The target was an ArnR1-like winged helix-turn-helix domain-containing protein from candidate division MSBL1, and the sequence used may represent a single domain of it.

Target sequence: MGRERRTRMDVYADVLESVRDASRKTHIVYEANLNFKRCKKYLNKLKENGLVEVQSQSPLAWVITEKGKDFLEEYNKIRDMLPR

Starting design, a 93-residue minibinder: MSERERLRDRLESLAVYLQNSIENRPELRRIIRGLEEKHRRLLAAGAGSPGERRALRTVEEELRFYRRLQRKAKRIQAYFERAYREVRRRLAQ

The site comprised the target's N-terminal loop, M1 to R6, and a partly helical stretch from R24 to F36. Helix 1 of the binder lay along the N-terminal loop and target N33 to F36, while helix 2 faced mainly target M1, R24, T26, Y30 and E31. Binding was never measured, and every structure and outcome described here was computed. Each mutant was made from, and compared with, the best design so far.

## Mutant 1: Y17N

Binder Y17, in helix 1, lay against target G2, R3, R6 and N33, hydrogen bonding to R6 and the backbone of R3. Its replacement by asparagine was computed to be unfavorable. The mutant could not be placed reliably on the target, perhaps because a short amide cannot span the two loops as the ring did.

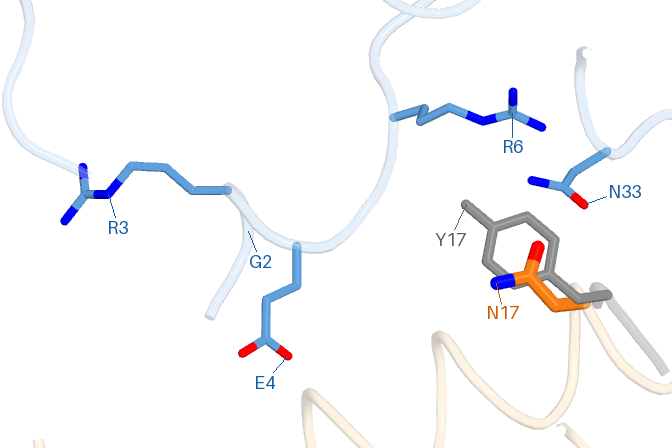
Y17N, with the old side chain in gray, the new one in orange, and target G2, R3, E4, R6 and N33 in blue. The close-ups each come from a single predicted structure, whose polar contacts are dashed; the text goes by what most predictions agree on, which may be fewer bonds.

## Mutant 2: F65Y

This edit added a hydroxyl to binder F65, a helix 2 residue resting on target R24. Predicted binding was improved, and F65Y was carried forward. The tyrosine kept that contact and hydrogen bonded to target T26, which probably outweighed a lost contact between binder F80 and target G2.

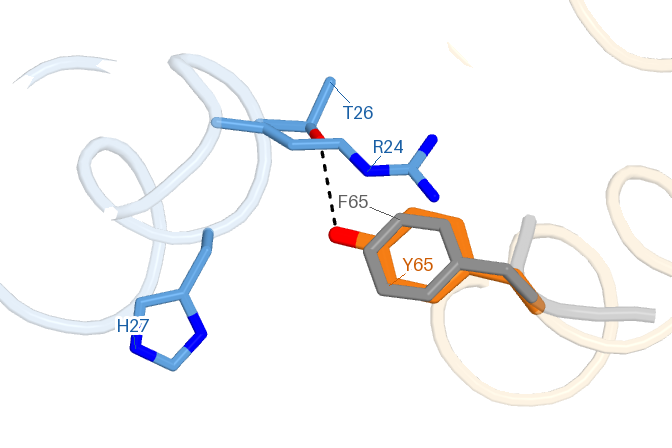
F65Y beside target R24, T26 and H27.

## Mutant 3: E62D+A73G+I76V

Three helix 2 side chains were shortened: E62, which formed a salt bridge with target R24, and A73 and I76, which both touched target Y30. The mutant was inferior by the score. D62 preserved the salt bridge, but G73 only grazed Y30 and V76 contacted target M1 instead. Looser packing around Y30 was a plausible cause, although no single edit could be blamed.

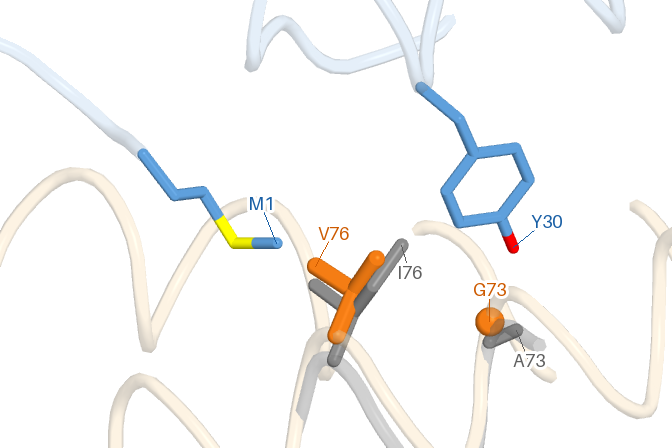
I76V and A73G with target M1 and Y30.

## Mutant 4: Y17N

Asparagine again replaced the binder tyrosine that bridged the target's N-terminal loop and N33, now with F65Y present. Predicted binding was reduced. N17 hardly reached target G2 and N33, and binder S13 lost its hydrogen bond to the target R5 backbone, suggesting that the ring had helped hold the loop against helix 1.

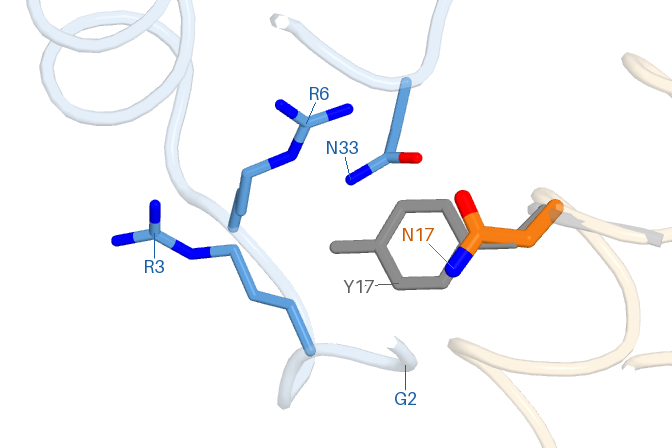
Y17N among target G2, R3, R6 and N33.

## Mutant 5: N24F+A73L+Y79M

Binder N24, in helix 1, hydrogen bonded to the backbone of target L34 and F36 and nestled against Y30, N35 and F36. In helix 2, A73 touched target Y30 and Y79 touched target M1. The three edits together were computed to be strongly unfavorable, and no dependable binding mode emerged. Lost hydrogen bonds or crowding near Y30 could have been responsible.

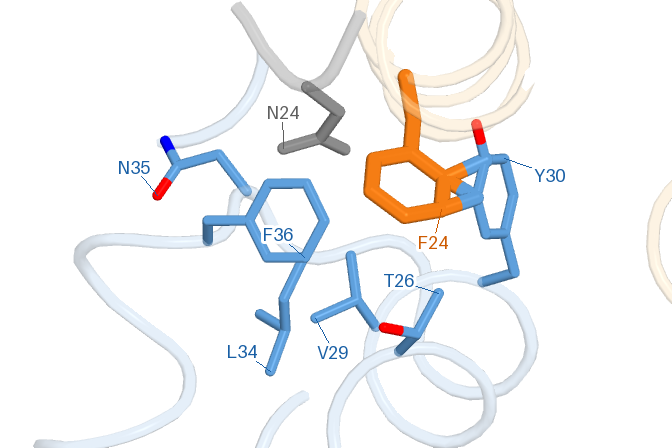
N24F with target T26, V29, Y30, L34, N35 and F36.

## Mutant 6: Y17N+A73G+R85E

The edits removed the binder's Y17 ring from the target's N-terminal loop and its A73 methyl from target Y30, and reversed the charge of R85, a helix 2 residue with no consistent partner. By the score, the mutant was inferior. N17 and G73 made only marginal contacts, E85 stayed unengaged, and binder S13 moved its hydrogen bond from the backbone of target R5 to that of R3. Packing had apparently been lost with little in return.

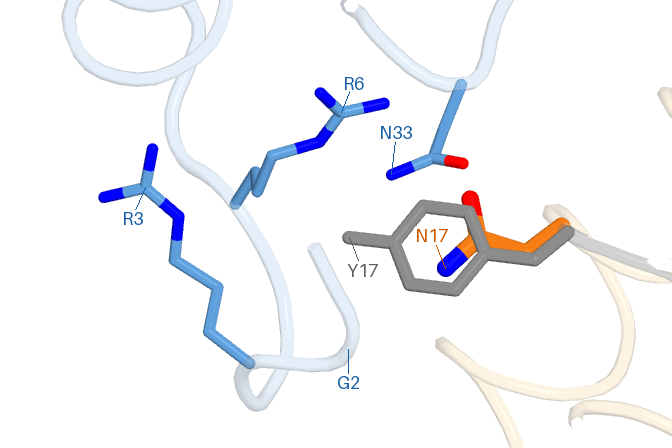
Y17N near target G2, R3, R6 and N33.

## Mutant 7: R6K+I31L+I76V

Conservative edits were made at binder R6 and I31, helix 1 residues that skimmed target E4 and T26 respectively, and at I76, which lay on target Y30. Predicted binding was essentially unchanged, and the edits were not kept. K6 and L31 remained peripheral, while V76 exchanged Y30 for target M1, possibly an even trade of nonpolar contacts.

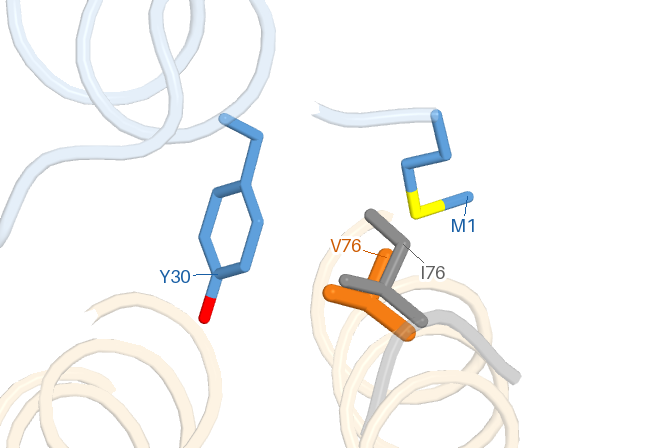
I76V beside target M1 and Y30.

## Mutant 8: N24L

Leucine replaced binder N24, whose amide bonded to the backbone of target L34 and F36. Predicted binding was sharply reduced, and the binder's placement became uncertain. Because leucine is close to asparagine in size but its side chain cannot hydrogen bond, this single edit suggested that the position depended on polar recognition of the target backbone.

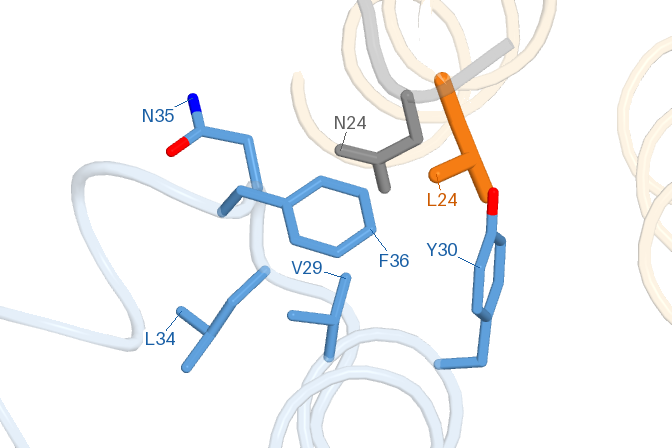
N24L, overlaid on the earlier design's pose, with target V29, Y30, L34, N35 and F36.

## Mutant 9: N24L+Y65T+F80L

The same amide was removed along with two helix 2 rings: Y65, which engaged target R24 and T26, and F80, which touched target M1. The mutant was far inferior by the score and yielded no trustworthy complex. Since N24L had caused a large loss alone, the effects of the other edits could not be judged.

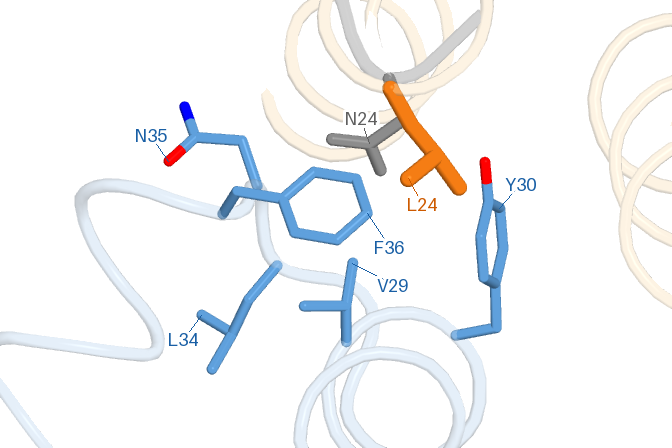
N24L superposed on the earlier design's pose, near target V29, Y30, L34, N35 and F36.

## Mutant 10: D9H

Histidine replaced binder D9, a helix 1 residue that only brushed target R5 in the best design so far. The edit was computed to be neutral and was not retained. H9 lay against R5 and hydrogen bonded to it, a gain perhaps offset by removing a negative charge near the arginine.

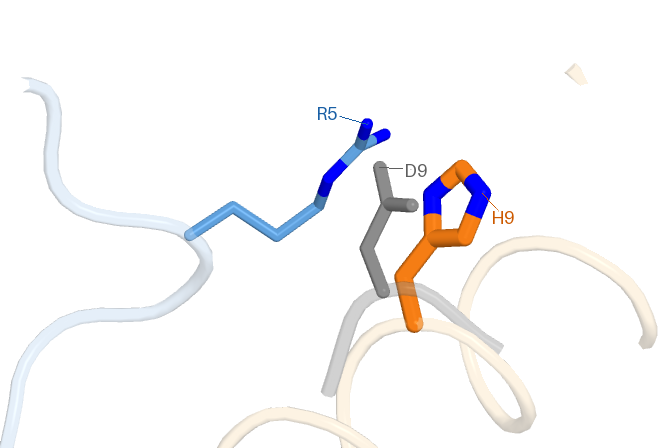
D9H next to target R5.

## Mutant 11: Y17N+E62D+F80Y

Before these edits, binder Y17 held the target's N-terminal loop, E62 paired with target R24, and F80 touched target M1. The combination was computed to be unfavorable. D62 and Y80 kept their partners, whereas N17 made only glancing contacts and binder S13 lost its bond to the target R5 backbone. The pattern resembled Y17N alone, though the other edits may have contributed.

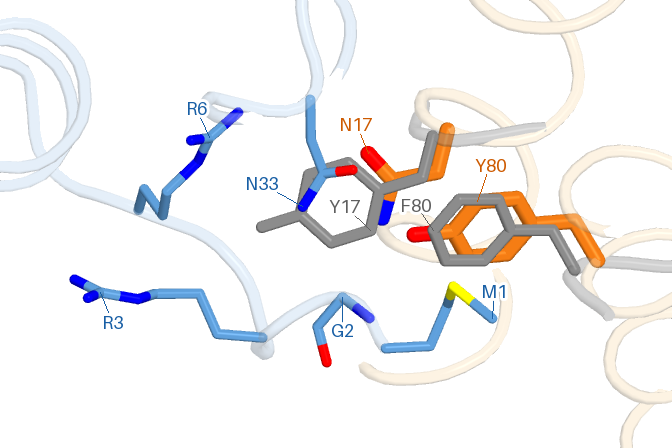
Y17N and F80Y with target M1, G2, R3, R6 and N33.

## Mutant 12: Y17N+L69Y+A73G

Binder L69, in helix 2, sat against target T26 and Y30. It was enlarged to tyrosine, while Y17, on the target's N-terminal loop, and A73, on target Y30, were made smaller. Predicted binding was greatly improved, and all three edits were carried forward.

Y69 kept the leucine's partners and reached target H27, adding both packing and a hydrogen bond, while N17 and G73 made little contact. Elsewhere, binder L28 met target F36, Y65 exchanged its hydrogen bond to target T26 for packing, and Y66 left T26 to bond with target R24. Binder S13 again lost its bond to target R5. The contrast with Y17N+A73G+R85E suggested a benefit from the longer, polar ring at position 69, but L69Y was never tested alone, so the gain could be assigned only to the combination.

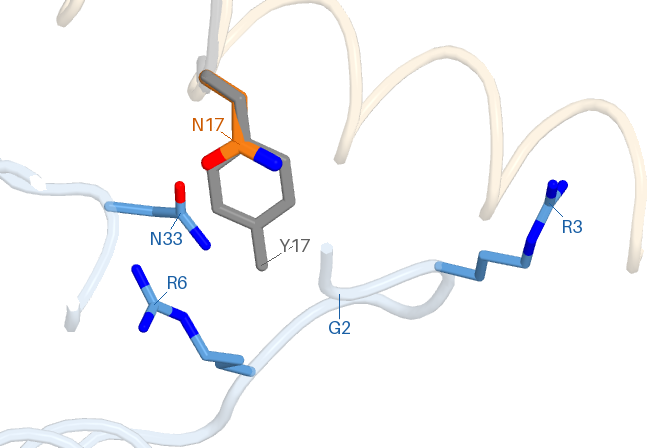
Y17N alongside target G2, R3, R6 and N33.

## Mutant 13: I76E

A carboxylate was introduced at binder I76, which now contacted both target M1 and Y30. The mutant was equivalent by the score and was set aside. E76 scarcely touched target Y30 and N33, and binder K72 gave up its salt bridge with target E31 to lie on Y30. That packing, with a regained contact between binder Y66 and target T26, may have compensated.

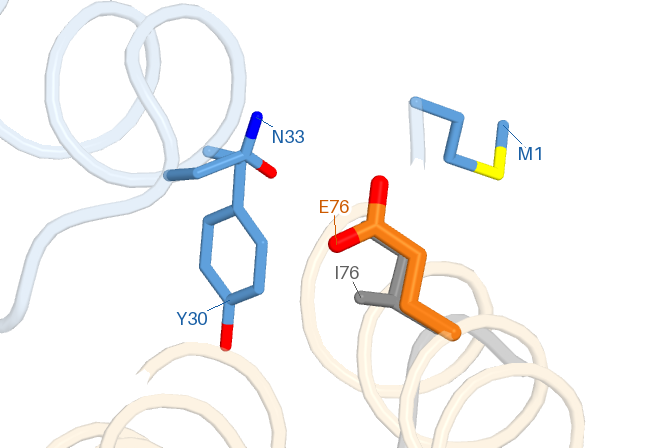
I76E with target M1, Y30 and N33.

## Mutant 14: N20R

Binder N20, in helix 1, fitted against target L34 and N35, hydrogen bonding to N35 and the N33 backbone. With arginine in its place, predicted binding was reduced. R20 kept the backbone bond but lost the one to N35 and approached target R6, making charge repulsion a likely contributor. Binder contacts with target M1 and E4 were also lost.

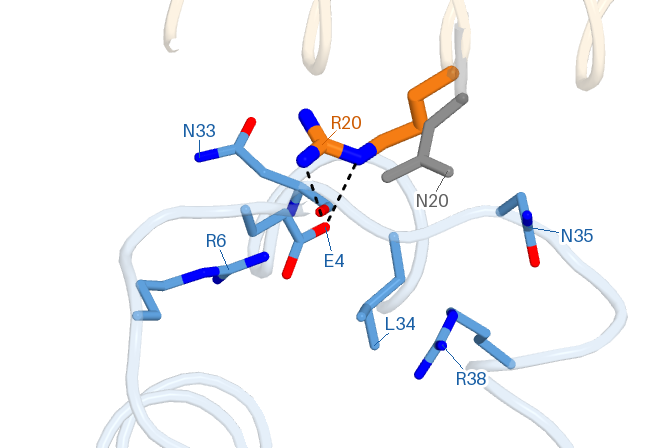
N20R among target E4, R6, N33, L34, N35 and R38.

## Mutant 15: I76V

Binder I76, in contact with target M1 and Y30, was shortened by one carbon. The edit was computed to be favorable and was carried forward. V76 retained only Y30, while binder E12 settled against target R5 and N17 against target N33. The local contacts did not explain the gain, and since earlier mutants containing I76V had brought none, it may have depended on the surrounding sequence.

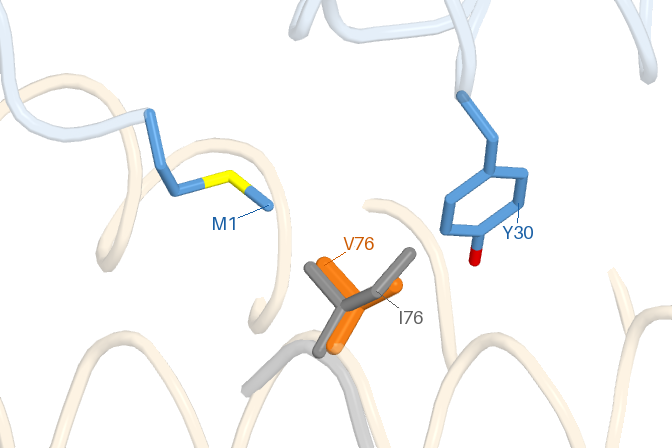
I76V near target M1 and Y30.

## Mutant 16: F80L

Leucine replaced binder F80, by now only lightly touching target M1 and N33. The mutant was inferior by the score. L80 had no lasting target contact, binder V76 left target Y30, and binder D9 lost a salt bridge with target R5. The ring may therefore have supported the interface indirectly.

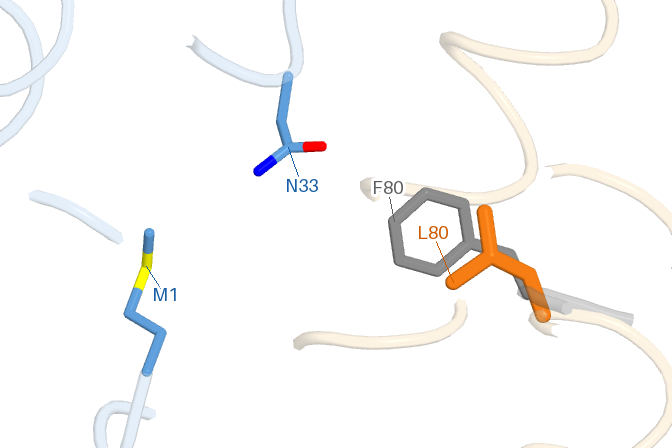
F80L with target M1 and N33.

## Mutant 17: N24M

Binder N24, still bonded to the backbone of target L34 and F36, was changed to the flexible, nonpolar methionine. Predicted binding was reduced. M24 lay against target V29, Y30, N35 and F36 but made neither hydrogen bond. In keeping with the leucine and phenylalanine mutants, hydrophobic bulk seemed a poor substitute for the amide.

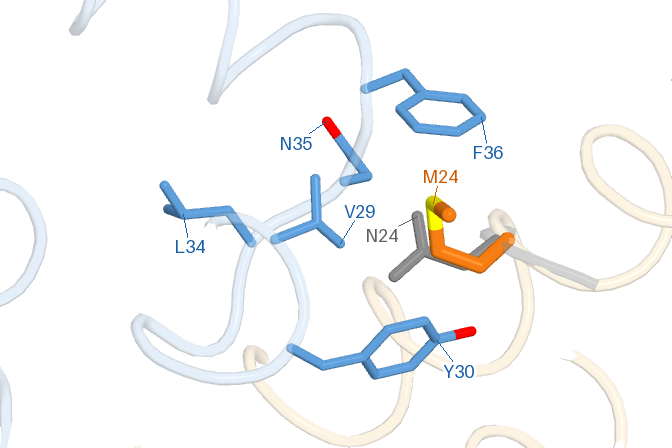
N24M among target V29, Y30, L34, N35 and F36.

## Mutant 18: E12Y+E23T+E62R

Three binder glutamates were replaced. In helix 1, E12 formed a salt bridge with target R5 and E23 hydrogen bonded to target N35, while E62 in helix 2 paired with target R24. The combination was computed to be highly unfavorable. Y12 kept only packing against R5, T23 hardly reached N35, and R62 left R24 for faint contacts with target S58 and P59. Lost charge complementarity was a likely cause, although the edits were not separated.

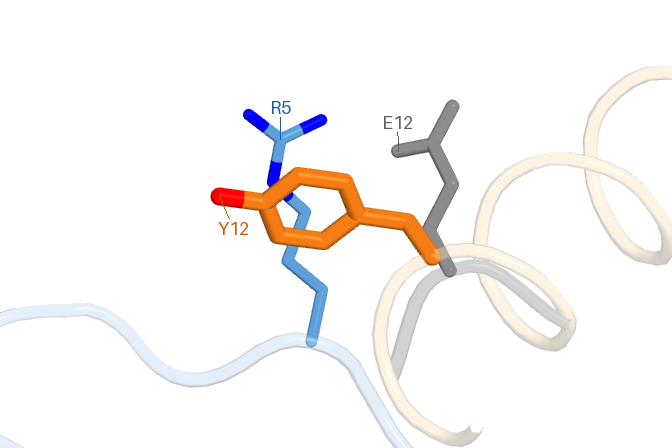
E12Y beside target R5.

## Mutant 19: G73A

A methyl group was restored to binder G73, which only grazed target Y30. Predicted binding was about unchanged, and glycine was retained. Binder A73 and K72 both rested on Y30, but the loss of the K72 salt bridge to target E31 and of N17 packing against target N33 may have cancelled any benefit.

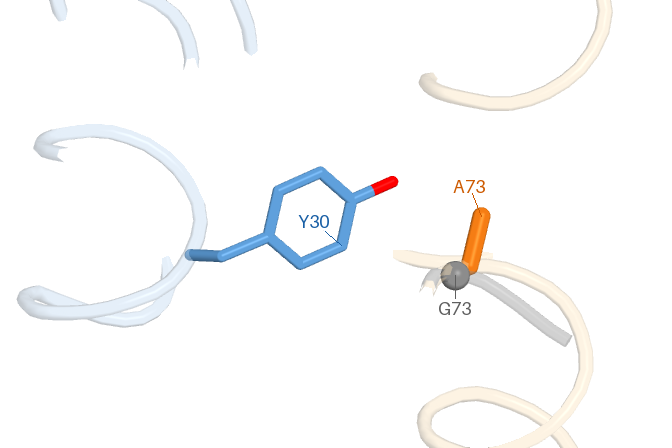
G73A next to target Y30.

## The resulting design and its interface

The best design overall was mutant 15, which carried Y17N+F65Y+L69Y+A73G+I76V relative to the starting design. It was far superior to that design by the score, and its interface was predicted with confidence.

Final sequence: MSERERLRDRLESLAVNLQNSIENRPELRRIIRGLEEKHRRLLAAGAGSPGERRALRTVEEELRYYRRYQRKGKRVQAYFERAYREVRRRLAQ

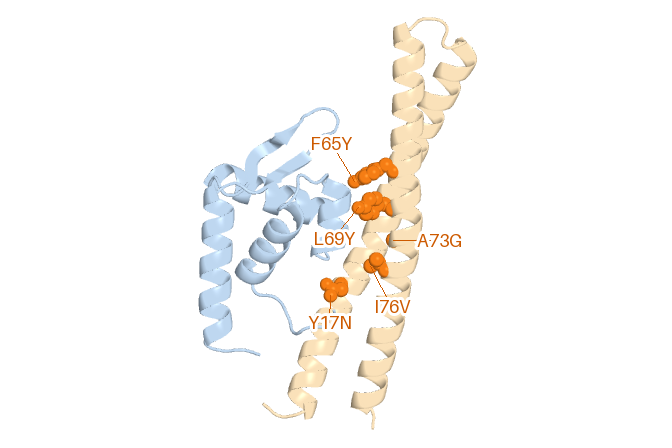
The whole final complex, with the target in pale blue, the binder in pale orange, and side chains that differ from the start as orange spheres.

On helix 1, the predictions favored asparagines at binder positions 20 and 24, whose compact amides hydrogen bonded to the target backbone between N33 and F36. On helix 2, they favored designs with tyrosines at 65 and 69, which together with Y66 offered both rings and hydroxyls to target R24, T26, H27 and Y30. Complementary polar residues surrounded this core: binder D9 and E12 faced target R5, E62 faced target R24, E23 faced target N35, and K72 faced target E31.

Valine was preferred at binder position 76 in the final context, and phenylalanine over leucine at 80, while position 73 accepted glycine or alanine. N17 was inherited as part of a combination and was unfavorable alone, so the predictions did not establish a preference for it over tyrosine. They argued most clearly against a hydrophobic residue at binder position 24, and also against an arginine at 20, close to target R6, and against removing the glutamates at 12, 23 and 62 together.